User: The target is an HMA domain-containing protein from an Alphaproteobacteria bacterium: MSVGTAASALDKTLVTAATQENKTLSFAIENMTCALCPITVRKAMEQVSGVEEVKVDFEAKTATVIFDPKRATPEAIAAASTNAGYPAQVIGKN

The starting binder is this nanobody: QVQLVESGGGVVQAGGSLRLSCAASGSGTRIYGMAWYRQAPGNVRRLVAAINAASGRTNYEDSVRGRFTISRDNAENTVSLQMNSLKPEDTAIYYCNVAYYDLGTEDYEVSWGQGTQVTVSS

Computed backbone of the complex, before any changes:
């Protein structure tokens, strides 16, 4: 809970409107063989509505994404990277 | 914002050669790298070759290594792709891509070309 002080029945509105319950997922990224490749992946994933932050790790060949699950899905985020030339899949999905 | 002009696509017989060229223009930008991607019919876009602007280091997709050569002219902000020993599976739309630092957005950005068709007949 990033909002620290008022937990009451009115907080239903805050919880309903709150997008602070973002999720973090990591994606394995293929074809990321060049120094500029991480920039292209980051920009592609950032264009998905609901994505808050993308951190690409070139050495690990991963992207870690913080997103609002009400606006973005793991599938849409992976598709954005895939369509930019970098096939992506969720790491450790259950 | 960087604008890209691609040229050099066409139709060629298997075993032939083509040279693609892409000129990047735009004020107030620093080019970080340039690359060629391709998209074959019914497939997703894939990286073919890339070149880092500062180091000149190149990277190639395995299927084109030894046949394709990426090069750039730093003074002209032009990237070229020399494609030799062309095969039917090289048939695709080829896209130029530029990664650059944009002072207006204070971030790295990318621009894509419109694409140029390469068709290799058997």

How does it sit?

Advisor: Every structure and outcome here is computed, not measured. Numbering runs sequentially along each chain, without an antibody scheme.

The binder's CDR3 lies against a target helix. A99, Y108, V110 and neighboring framework W112 cover the target's I39 and T40, while D107 and E109 meet its positive R42/K43 patch. Binder L47, A50 and N59 gather around the target's T33–C34 loop, Y32 touches target L36 and I39, and Y37 hydrogen-bonds to target Y86.

User: In the first round, binder Y108 in CDR3 rests on target I39. Should I expect Y108E to boost binding?

Advisor: Yes, a boost is predicted. Glutamate keeps the I39 contact and adds a salt bridge to target R42. That pairing may help here, though it doesn't establish that the position needs a charge. Y108E enters the working design.

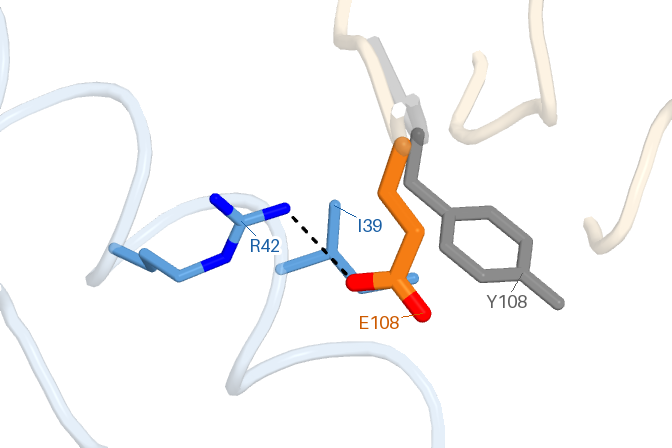
Y108E beside target I39 and R42, with the old side chain gray, the new one orange and target residues blue. Here and below, any dashes link polar atoms that lie close in one sampled model; only those that persist from model to model count as bonds in the text.

User: Binder D107 forms salt bridges with target R42 and K43 but lies near negative E46. Does D107S improve binding, or is it a liability?

Advisor: It's a predicted liability. Serine makes no lasting target contact, so the two bridges probably outweigh any repulsion from E46. D107 stays.

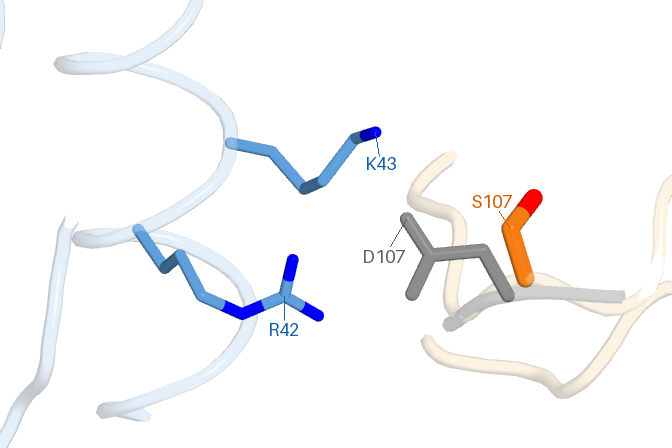
D107S with target R42 and K43.

User: Binder N52, in CDR2, only grazes target L36. Would N52E be an upgrade?

Advisor: Yes, a predicted upgrade. Glutamate settles against target A35, while binder Y32 eases off L36. No salt bridge appears, so the longer side chain may simply fit better. N52E is carried forward.

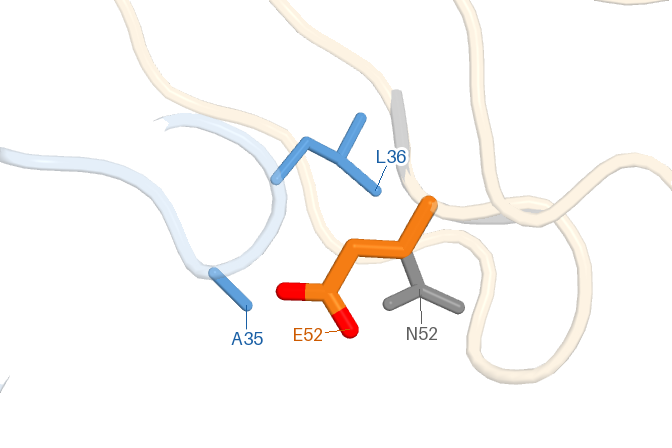
N52E with target A35 and L36.

User: Binder N59, also in CDR2, touches target T33 and C34, hydrogen-bonding to T33's side chain and backbone. Determine whether binding rises after N59H.

Advisor: No, predicted binding stays about flat. Histidine loses the backbone bond but keeps the other contacts, apparently enough to do the same job. The working design keeps N59.

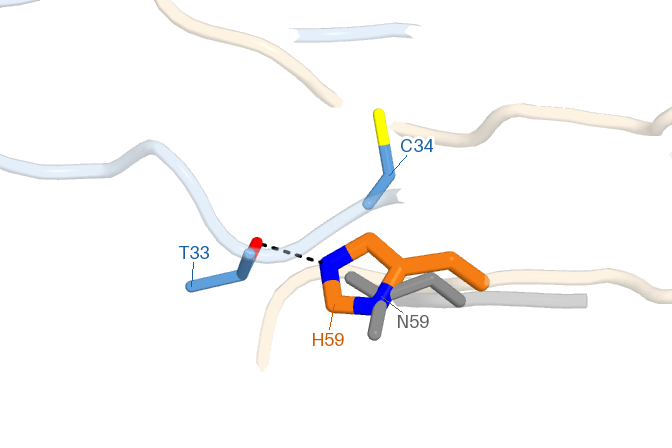
N59H with target T33 and C34.

User: Binder G33, in CDR1, just brushes target L36. With G33L, is binding tightened or loosened?

Advisor: Loosened, by the look of the prediction. Leucine and binder E52 now contact L36, and binder V44 reaches target T82, but binder A50 loses target C34. The added bulk probably shifts the fit. G33 stays.

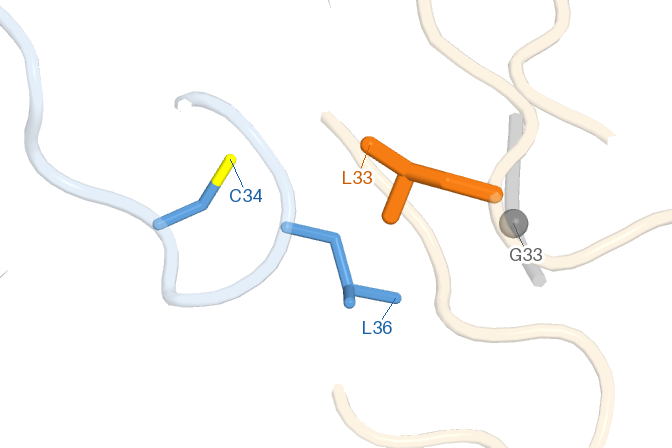
G33L with target C34 and L36.

User: Binder V110, in CDR3, lies against target I39, T40 and K43. After V110A, does the binder attach better?

Advisor: No, it is predicted to attach less well. Alanine reaches only K43, and a new hydrogen bond from binder N97 to T40 doesn't compensate. Valine's branches probably supply useful nonpolar contact with the helix, and V110 remains.

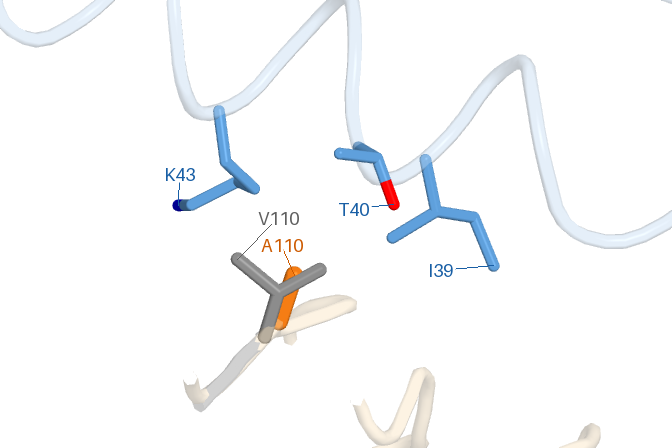
V110A with target I39, T40 and K43.

User: Back at binder G33, with its faint touch on target L36, should I expect G33Y to boost binding?

Advisor: No, expect a steep decline. Tyrosine contacts target C34 and L36, but binder A50 again loses C34, and D107 moves away from target E46. The ring likely forces the binder out of position, so glycine stays.

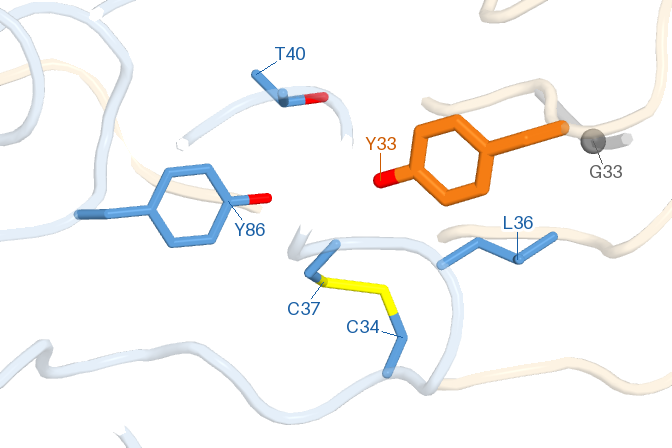
G33Y with target C34, L36, C37, T40 and Y86.

User: This round pairs N59H with N97Y. Binder N59 holds target T33 and C34, while N97, in CDR3, hardly reaches target T40. Does the pair improve binding, or is it a liability?

Advisor: It improves predicted binding. Y97 nestles against target L36 and T40, hydrogen-bonding to the L36 backbone and to T40. H59 behaves as before. Binder Y37 gains a hydrogen bond to T40 and V44 meets target T82 and N83, though A50 loses C34.

Since N59H alone is neutral, N97Y probably drives the gain, its ring filling space and its hydroxyl finding polar partners. Both join the working design.

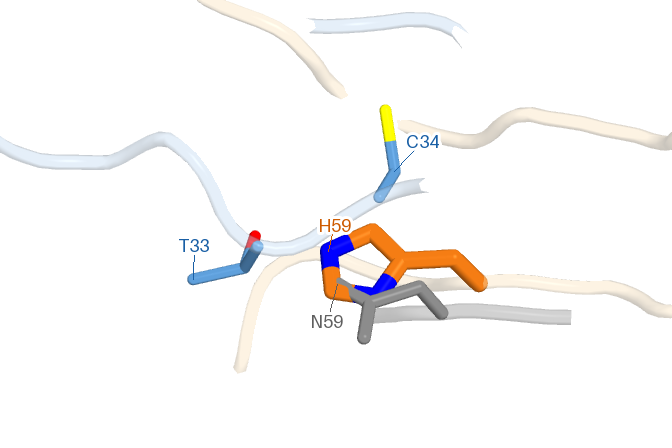
N59H with target T33 and C34.

User: In CDR3, binder G104 has no stable target contact, and E109 forms a salt bridge with target K43. Suppose someone swaps in G104S and E109D. Is that an upgrade?

Advisor: No, more of a wash in the prediction. S104 makes no lasting contact either, and the shorter D109 only skims target I39 and K43. The lost bridge may matter little, though the pairing obscures each substitution's effect. Neither is kept.

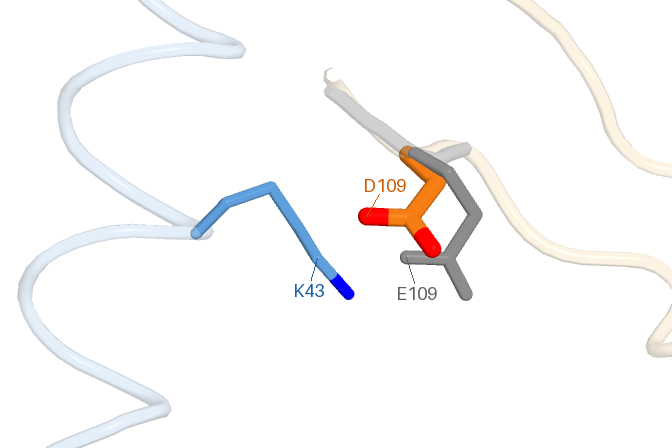
E109D with target K43.

User: Binder Y32, in CDR1, now only brushes target L36 and I39. Determine whether binding rises after Y32L.

Advisor: No, computed binding stays roughly level. Leucine touches the same residues just as lightly, suggesting that this position contributes little. Y32 stays.

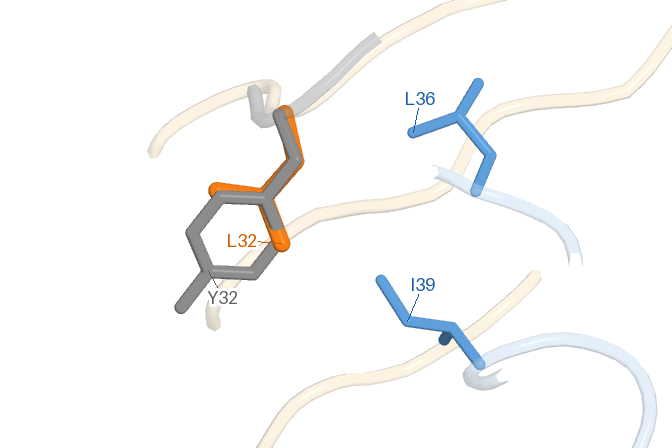
Y32L with target L36 and I39.

User: Binder A99, in CDR3, sits against target I39. With A99G, is binding tightened or loosened?

Advisor: Loosened, according to the prediction. Glycine has no persistent target contact. Alanine's methyl probably fills a small space against I39, and glycine may also make the loop floppier. A99 is retained.

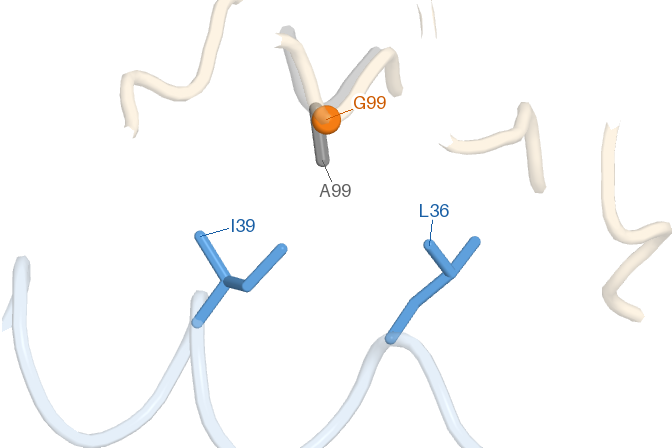
A99G with target L36 and I39.

User: Take that same A99 against target I39. After A99F, does the binder attach better?

Advisor: No, it is predicted to attach far less well. Phenylalanine reaches target L36 and I39, but binder E52 loses target A35, and Y97 loses both its contact with L36 and its bond to that backbone. The space seems sized for a methyl, so alanine stays.

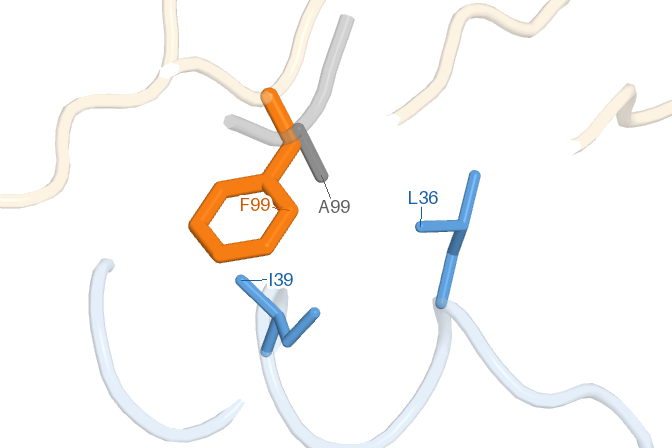
A99F with target L36 and I39.

User: With H59 and Y97 in place, binder G33 still grazes target L36. Should I expect G33Y to boost binding here?

Advisor: No, expect another large decline. Tyrosine presses on L36, while binder V44 loses target N83, E52 loses A35, and Y97 loses its bond to the L36 backbone. Crowding is again the likely cause, and G33 remains.

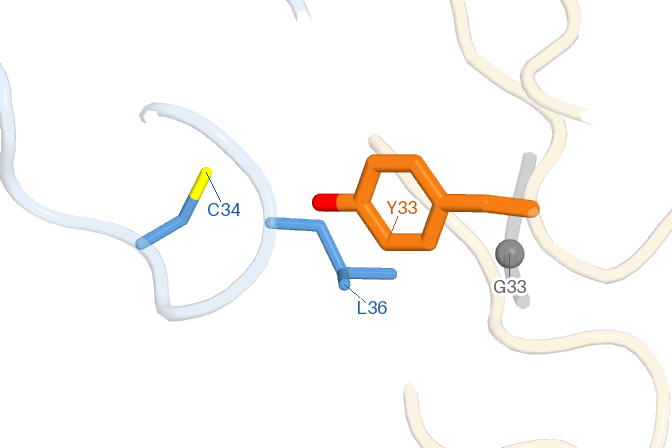
G33Y with target C34 and L36.

User: Binder H59 touches target T33 and C34 and hydrogen-bonds to T33. E108 contacts target I39, forms a salt bridge with R42 and hydrogen-bonds through its backbone to K43. Do H59S and E108W together improve binding, or are they a liability?

Advisor: They're a predicted liability. Serine gives up T33 and scarcely reaches C34. Tryptophan loses the salt bridge but keeps I39, with backbone hydrogen bonds to R42 and K43, and binder Y32 regains target L36. The weaker hold on the loop is a plausible cause, but neither substitution can be singled out. Both are dropped.

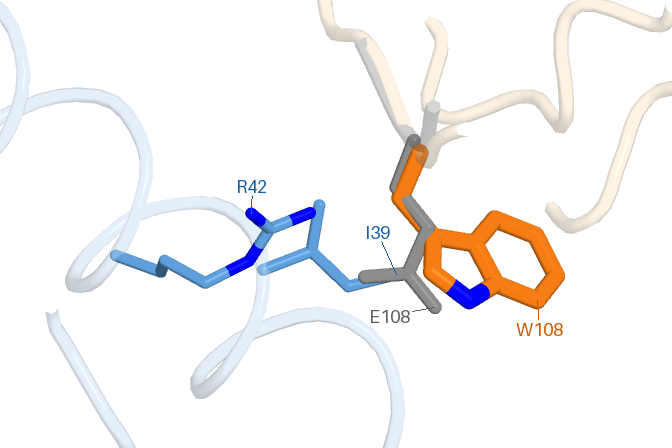
E108W with target I39 and R42.

User: Suppose someone swaps in E108Q alone, where glutamate contacts target I39, R42 and K43. Is that an upgrade?

Advisor: No, the prediction is a wash. Glutamine keeps the I39 contact and the backbone bond to K43, and a hydrogen bond to R42 replaces the salt bridge. The charge appears dispensable, though E108 stays.

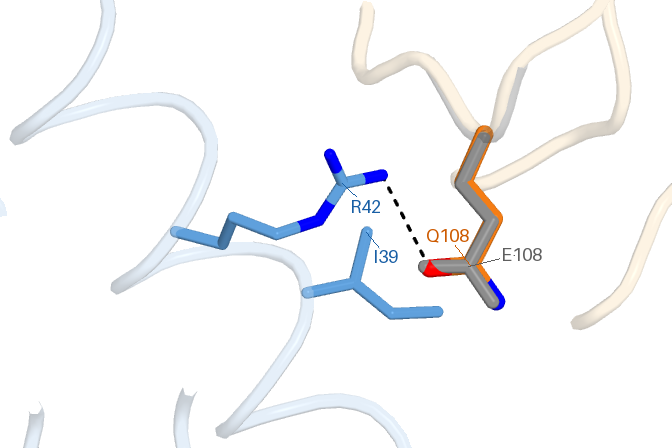
E108Q with target I39 and R42.

User: From the same E108, touching target I39, R42 and K43, determine whether binding rises after the reversion E108Y.

Advisor: No, predicted binding stays about flat. Tyrosine keeps only I39. Binder Y32 and A50 gain contact with target L36, while Y97 loses its bond to that backbone. Glutamate's earlier advantage seems to depend on the surrounding design, and the contacts don't fully explain why. E108 remains.

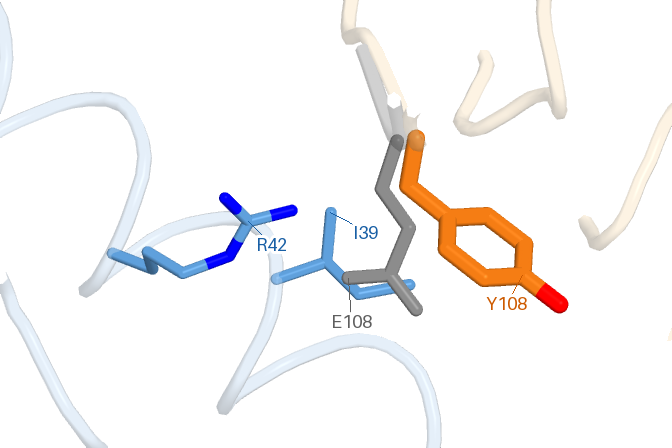
E108Y with target I39 and R42.

User: Which design comes out best?

Advisor: The working design with N52E, N59H, N97Y and Y108E. It is predicted to bind far better than the start, with a confidently modelled interface. Its sequence is: QVQLVESGGGVVQAGGSLRLSCAASGSGTRIYGMAWYRQAPGNVRRLVAAIEAASGRTHYEDSVRGRFTISRDNAENTVSLQMNSLKPEDTAIYYCYVAYYDLGTEDEEVSWGQGTQVTVSS

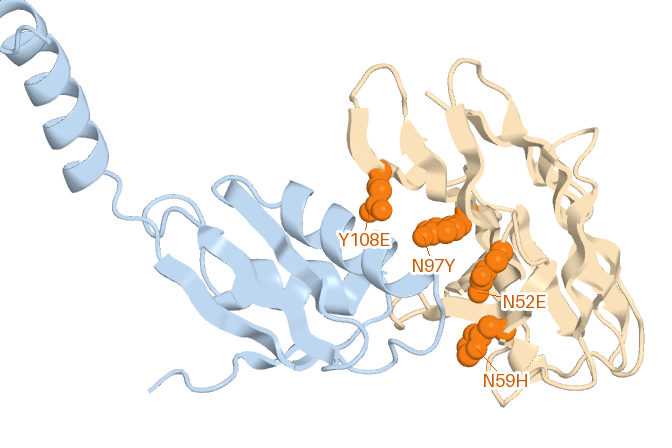
The final complex, with the target pale blue, the binder pale orange and side chains that differ from the start as orange spheres.

User: What does this target want from a binder?

Advisor: The predictions favor close coverage of the target's L36, I39 and T40. On the binder, that means tyrosine at 97 for contact and hydrogen bonds, alanine at 99 and valine at 110. Aspartate at 107 suits the target's R42 and K43, whereas 108 accepts glutamate, glutamine or tyrosine, all touching I39.

At the target's T33–A35 loop, they favor glutamate at binder position 52 and either histidine or asparagine at 59. Framework Y37, V44, R45, L47 and W112 complete the modelled interface, with R45 bonding backbone to backbone with target G85.

They disfavor trimming binder positions 99 or 110, or giving up the salt bridges at 107. Above all, they favor keeping glycine at 33 and avoiding large rings there or at 99, where extra bulk gains local contacts but appears to displace the neighbors.